A binder for this DUF3617 family protein had to cover a chemically mixed surface. Its β-strands and adjoining loops placed nonpolar side chains among hydroxyl groups, charges and exposed backbone. Burying nonpolar atoms is generally favorable, but polar groups that lose their water need new partners.

Target sequence: MRMTAVFATGLVAFLSGAQVSATDLPKEGSYDFMSCYSGTVNAIGFSKTHDASTSEYGGTIQSNPPGGLFDKVAFRCISLSYSEDGKTSTTIVCEGVDRDGHKYMTRIVGDGTNITRKVVAGTGKYEGMTASGTVEAMGPFGVSKPGTVQNCNHQKGSYRLK

Starting nanobody (VHH): QVQLQESGGGLVQAGGSLRLSCAASGRGFSRYAMGWFRQAPGKEREFVAAIASSSRYTNYADSVKGRFTISRDNAKNTVYLQMNSLKPEDTAVYYCAALYSFFPNNEWQYWGQGTQVTVSS

Computed backbone of the complex, before any changes:
Amino acid sequence: MRMTAVFATGLVAFLSGAQVSATDLPKEGSYDFMSCYSGTVNAIGFSKTHDASTSEYGGTIQSNPPGGLFDKVAFRCISLSYSEDGKTSTTIVCEGVDRDGHKYMTRIVGDGTNITRKVVAGTGKYEGMTASGTVEAMGPFGVSKPGTVQNCNHQKGSYRLK
Amino acid sequence: QVQLQESGGGLVQAGGSLRLSCAASGRGFSRYAMGWFRQAPGKEREFVAAIASSSRYTNYADSVKGRFTISRDNAKNTVYLQMNSLKPEDTAVYYCAALYSFFPNNEWQYWGQGTQVTVSS
């Protein structure tokens, strides 16, 4: 379980087209997808109030309905979390890659209460992309092996290309 | 950090109902998944129910599905367990737990002290 709240209230545009390809996607649109991932967590457990961890995880995106800008993207994230006096700071960087090899990179920064998310780079169809929306954590799930994480989230929001 | 305090336990006849509450103190309650666990004498602690930080996703142990309902009120920093149709095998100490859901961490981090539920036949 990763992100549970997003402050951004973005412009939502809905486009329905009879035929859409990756090169013909609307300049503005919405997304609605499930993101599931697995990975590893390495920790420094100095105390209950002072700890840190890194993680590396990856997964896939499935849109609802199928199709659209992020459907079938494979992604990979690395993160650092740090807690001091029970106050947590986290930075997560993710890279998504679509079936054609087009990529985007996002940065998520959180302080235990507030989360900001930014698309910081993109190539091909993702060049110049911005996006905003919400993330709903679906966990907790079980842990299949000590030191690992498995989770899903549901994301909804809007994007703008160019 | 989150501190958790359960309440609402007690003695109840089989078929009866109880509602447990867990008050959380500290910042960021809305970022935590919340759960209930229970431990009967001589047994390991077992999962009962969990609710995601957004309240949209819940999970229940098979033994309580249809009888127990987990809910939360983020304005009051409180999670609840409504227990209906109680059976003697529900007798246990019930623990509230919190898991920070923003990060990839699957271990429950904070625990309450527990409240006793006793179901007599």

All structures were computed, and the effects on binding are predictions that no experiment has checked. Residues are numbered sequentially along each chain rather than by an antibody scheme, and CDR1 to CDR3 are the binder's variable loops. Each variant was made from the best design so far, called the working design.

## Variant 1: F102->W, F103->Y, N105->L

These CDR3 mutations were together predicted to strengthen binding. Binder W102 kept the phenylalanine's contacts with target T90, G110 and I115, exchanging I108 for I92. Binder Y103 only grazed the surface where F103 had rested on target S81 and T90, while binder L105 lay against target V41 and V149, where asparagine had merely brushed V149. Greater nonpolar burial may have helped, though this variant could not apportion credit. It became the working design.

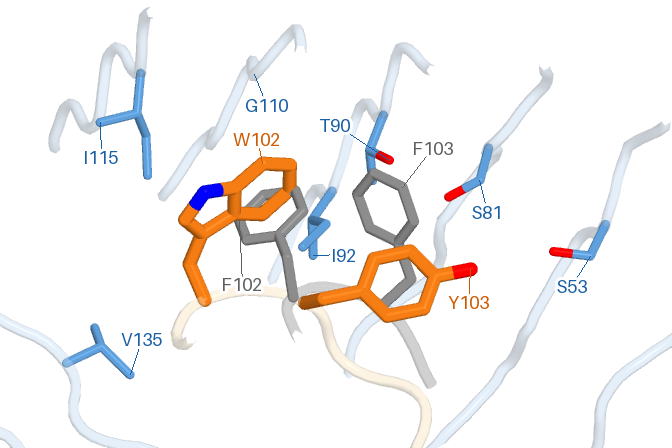
F102->W and F103->Y, with old side chains gray, new ones orange and target residues blue, including S81, T90, I92 and I115. Dashes in these pictures mark polar contacts in a single prediction; the discussion ignores those that don't recur across predictions.

## Variant 2: S54->Y

S54->Y in CDR2 made binding far less likely, by the model. The serine had hydrogen-bonded to target E136 through both backbone and side chain, and the variant had no reliable placement on the target. A bulky ring probably could not reproduce that short-range polar fit. Serine stayed.

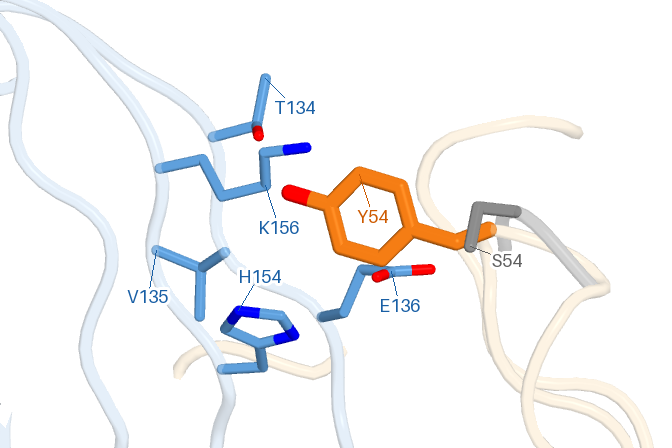
S54->Y laid onto the earlier pose, near target V135, E136, H154 and K156.

## Variant 3: Y103->F

The CDR3 reversion Y103->F was predicted to weaken binding. Phenylalanine settled against target T90, whereas tyrosine had lightly touched target Y37, S53, S81 and T90. The hydroxyl may have suited these polar neighbors, but the contacts did not clearly explain the preference. Tyrosine was kept.

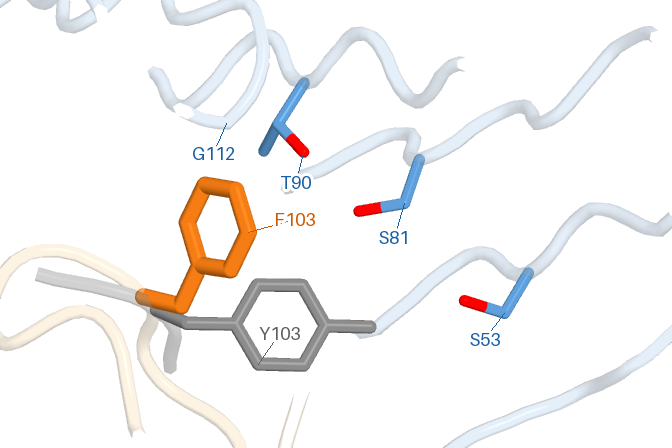
Y103->F beside target S53, S81 and T90.

## Variant 4: R31->T, A50->H, Y100->Q

With one mutation in each CDR, predicted binding was essentially unchanged. Binder T31 lost the arginine's hydrogen bond to the target T113 backbone, while binder H50 gained one to the target G139 backbone. Binder Q100 bonded to the backbone of target D111 instead of G112 and T113. Gains and losses may have cancelled, and the mutations were not carried forward.

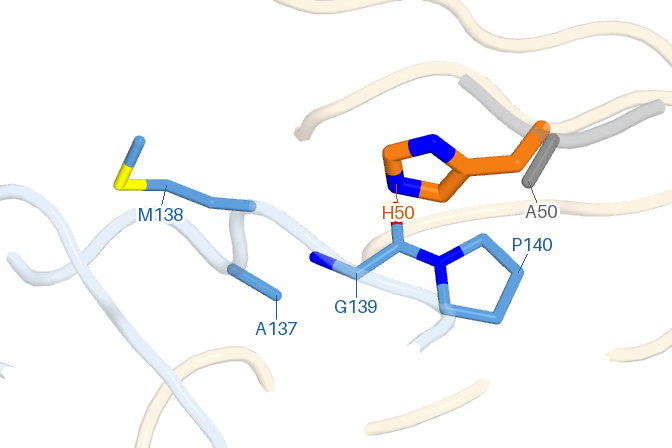
A50->H beside target M138, G139 and P140.

## Variant 5: A52->P, P104->H

Pairing A52->P in CDR2 with P104->H in CDR3 was predicted to weaken binding greatly. Binder P104 had nestled against target Y57 and I92, its backbone hydrogen-bonded to target Y37 and N151, and binder A52 had skimmed target E136 and A137. No dependable complex emerged. Proline restricts the backbone, so either adding or removing one could have reshaped a loop. Both mutations were dropped.

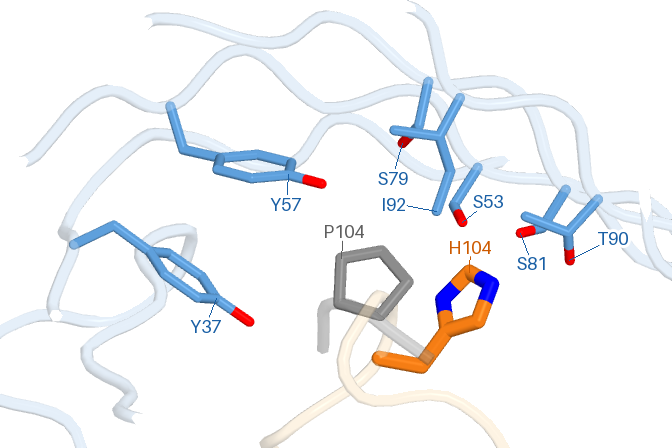
P104->H superimposed on the earlier pose, among target Y37, Y57 and I92.

## Variant 6: N59->W, L105->F

The model rated this variant much less likely to bind. In CDR2, N59 had hydrogen-bonded to the backbone of target M138 and G139, and in CDR3, L105 had covered target V41 and V149. The variant could not be placed with confidence. Lost hydrogen bonds or crowding by either ring were plausible causes, and the working design stood.

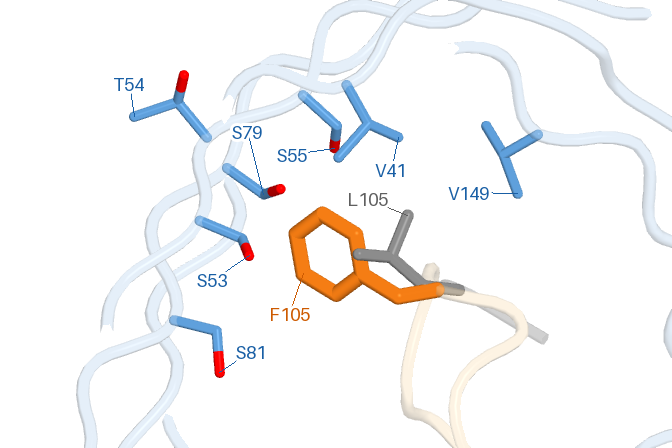
L105->F near target V41, S55 and V149.

## Variant 7: W102->M

A large predicted weakening followed W102->M in CDR3. Tryptophan had spanned target T90, I92, G110 and I115, and methionine yielded no convincing bound arrangement. Since methionine is also nonpolar, the result suggested that this patch needed the breadth and rigidity of a ring. Tryptophan remained.

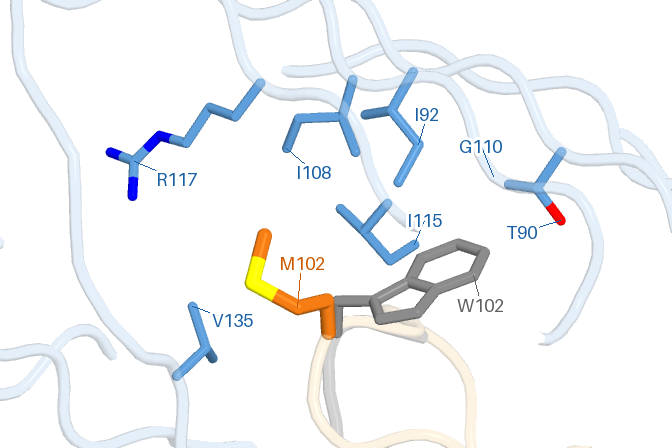
W102->M among target T90, I92, G110 and I115.

## Variant 8: S53->P, P104->R

S53->P in CDR2 and P104->R in CDR3 left the nanobody far less likely to bind, by the model. Binder S53 had made only glancing contact with target V135 and E136, whereas binder P104 had sat closely against target Y57 and I92. A long, charged arginine may have suited that seat poorly, but the uncertain pose and the new proline left the cause open. Neither mutation was kept.

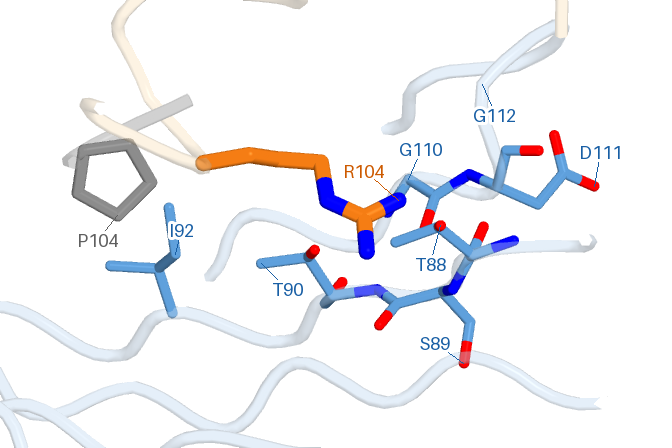
P104->R laid onto the earlier pose, near target T88, T90, I92 and G110.

## Variant 9: S101->N

S101->N in CDR3 was predicted to strengthen binding. Serine had contacted target E136; asparagine kept that contact, reached target V135 and hydrogen-bonded to the target A137 backbone. Its longer amide side chain probably bridged a gap that serine could not. Binder A52, S53 and Y57 also gained contacts with target E136, although binder Y100 lost its bond to target T113. This became the working design.

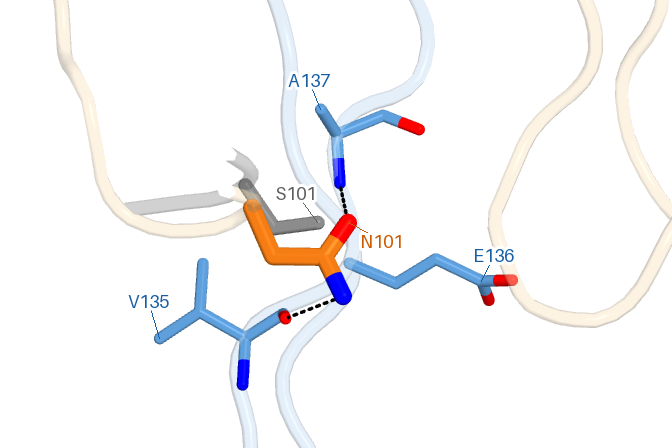
S101->N alongside target V135, E136 and A137.

## Variant 10: W102->I

By the model, W102->I in CDR3 made binding much less likely. The indole had lain across target T90, G110 and I115, and no trustworthy pose was found with isoleucine. Glycine leaves room for a flat ring to approach the backbone, a fit that a short, branched side chain probably could not copy. The mutation was discarded.

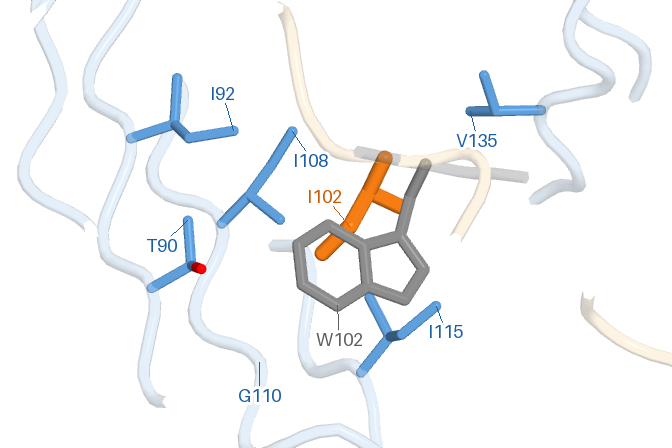
W102->I near target T90, G110 and I115.

## Variant 11: N101->Y, P104->K, Y110->T

These CDR3 mutations were predicted to weaken binding sharply. They removed the amide that had bonded to target A137 and the proline seated on target Y57 and I92, while binder Y110 had held no lasting target contact. The resulting placement was unreliable. Either interface loss could have been responsible, and the working design was unchanged.

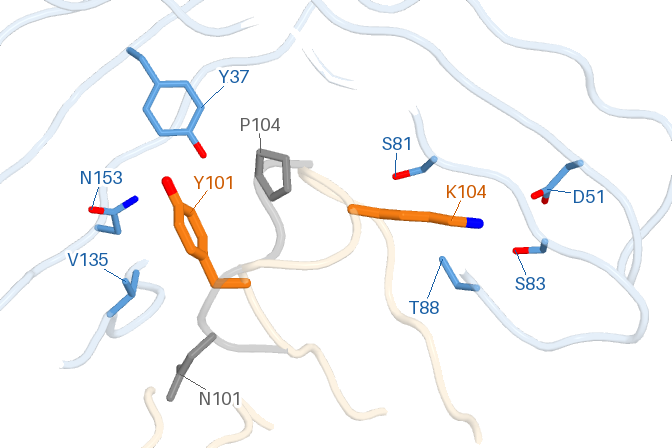
P104->K and N101->Y superimposed on the earlier pose, with target Y37, D51, S81 and V135.

## Variant 12: A52->S, L99->R

With A52->S in CDR2 and L99->R in CDR3, the nanobody was more likely to bind, by the model. Serine preserved alanine's contact with target E136 and added a hydrogen bond, as suits a hydroxyl beside a carboxylate. Binder R99 only brushed target A137 and G139, where leucine had made no persistent contact.

Elsewhere, binder L105 gained contacts with target S55 and Y57, while binder N101 lost its side-chain contacts and met target A137 backbone to backbone. The serine bond was a plausible source of the gain, but neither mutation was tested alone. Both entered the working design.

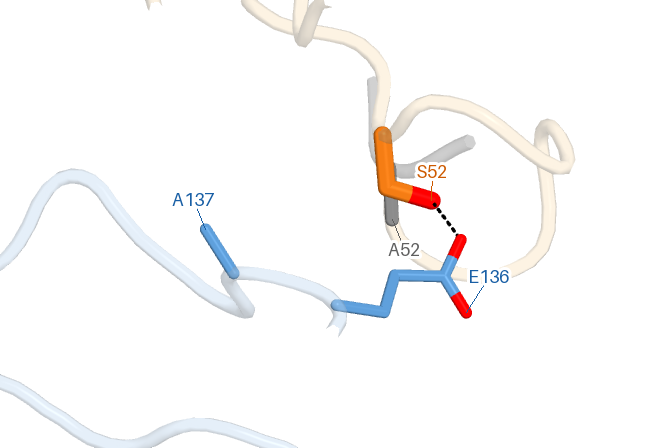
A52->S next to target E136 and A137.

## Variant 13: R99->S, N101->K, W102->T

Predicted binding fell steeply with this CDR3 combination. Binder T102 touched target I115 and V135 but gave up the tryptophan's contacts with target T90 and G110 and its hydrogen bond to the G112 backbone. Binder K101 lacked the backbone bond to target A137, and binder S99 made no stable contact. Losing the indole probably contributed, given the earlier single mutations there. The variant was set aside.

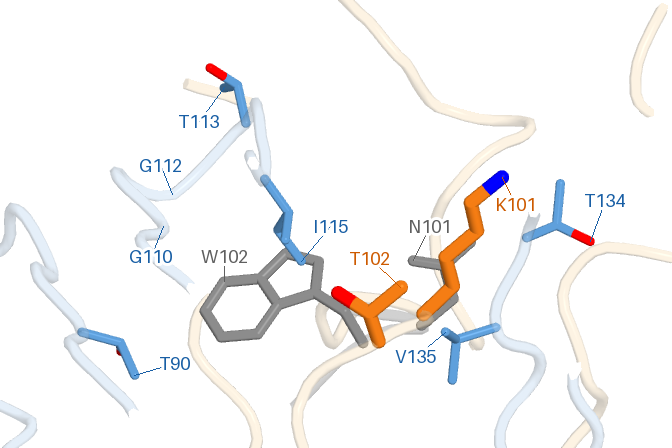
W102->T and N101->K with target T90, G110, G112, I115 and V135.

## Variant 14: R31->V, P104->K, Y110->F

R31->V in CDR1, with P104->K and Y110->F in CDR3, was predicted to weaken binding severely. Lysine formed a salt bridge with target D51 and a hydrogen bond to S83, replacing the proline's contacts with target Y37, Y57, I92 and N151. Binder V31 lost contact with target T113, which binder F110 now met, and binder W102 left target T90 and G110. The new charge pair apparently could not compensate for a rearranged interface, and nothing was retained.

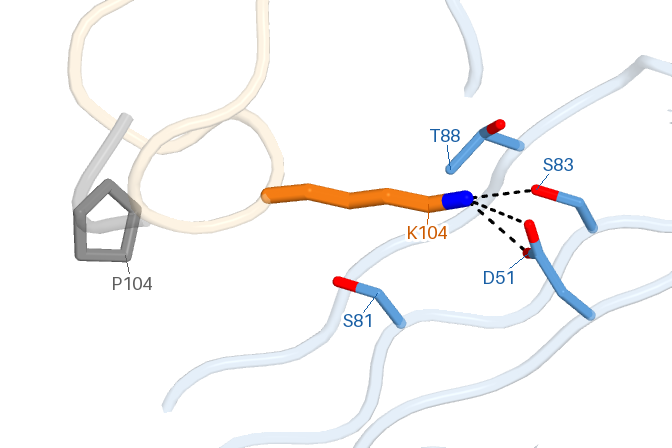
P104->K with the old binder laid onto the new pose, near target D51, S81 and S83.

## Variant 15: S52->N, W102->H

The variant carrying S52->N in CDR2 and W102->H in CDR3 was far less likely to bind, by the model. Serine had bonded to target E136 and tryptophan to the target G112 backbone. Both replacements can donate hydrogen bonds, yet no credible complex formed. Histidine may have covered too little surface, or asparagine may have crowded the glutamate. Both were dropped.

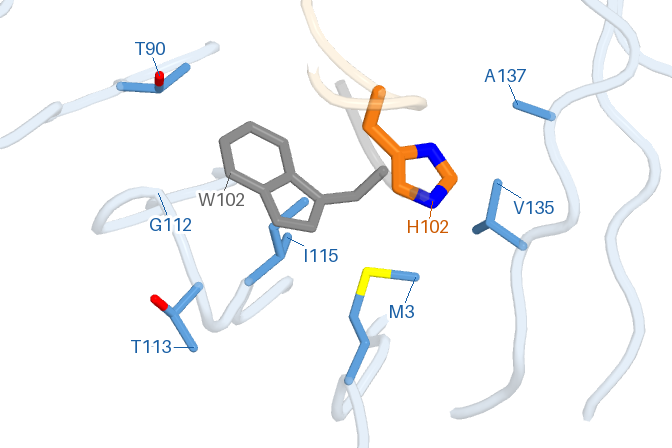
W102->H among target T90, G112, I115 and V135.

## Variant 16: R56->K, L105->N

R56->K in CDR2 and L105->N in CDR3 left predicted binding about level. Lysine lost the arginine's salt bridge to target E136 and hydrogen bond to H154, but also its close approach to the positive target K156. Binder N105 still touched target V41 and traded the leucine's other packing for hydrogen bonds to target S53 and S55. Binder N101 regained its side-chain contacts. These exchanges may have balanced, and the working design was kept.

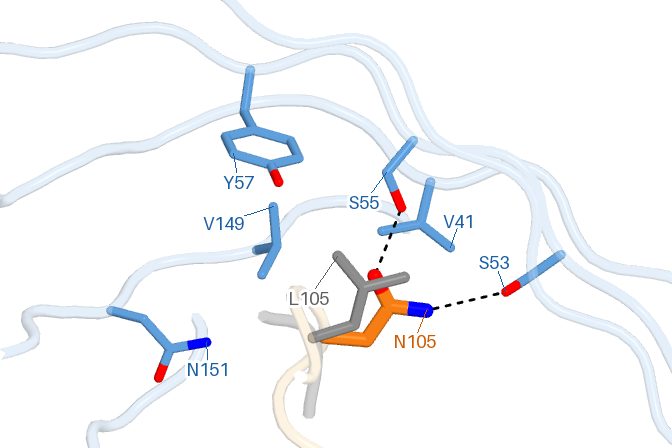
L105->N beside target V41, S53, S55 and V149.

## The final design and the target's preferences

Variant 12 was the best overall and was predicted to bind far more strongly than the starting nanobody. It carried A52->S, L99->R, S101->N, F102->W, F103->Y and N105->L.

Final sequence: QVQLQESGGGLVQAGGSLRLSCAASGRGFSRYAMGWFRQAPGKEREFVAAISSSSRYTNYADSVKGRFTISRDNAKNTVYLQMNSLKPEDTAVYYCAARYNWYPLNEWQYWGQGTQVTVSS

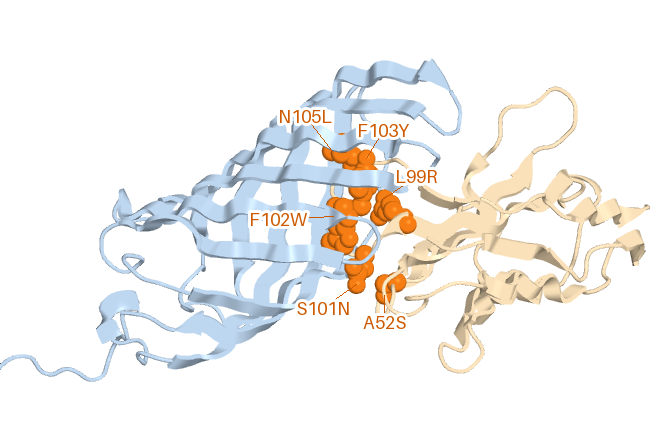
The final complex, with the target pale blue, the binder pale orange and side chains that differ from the start as orange spheres.

The predictions favored a CDR3 with a broad, flat tryptophan at 102 over target T90, G110 and I115, and a compact proline at 104 against target Y57 and I92. They preferred asparagine to serine at binder position 101 and tyrosine to phenylalanine at 103. Binder position 105 faced a mixed patch that appeared to accept leucine's packing or asparagine's hydrogen bonds. In CDR2, the favored design placed small hydroxyl side chains at 52 and 54 around target E136, and the N59 amide against the backbone of target M138 and G139.

The clearest changes to avoid were an aliphatic replacement for binder W102 and a bulky ring at binder position 54. Every variant with histidine, lysine or arginine at binder position 104 was also predicted to bind much more weakly, although each carried other mutations. Overall, the model favored preserving the close CDR3 fit and adding modestly sized polar groups where the target offered a partner.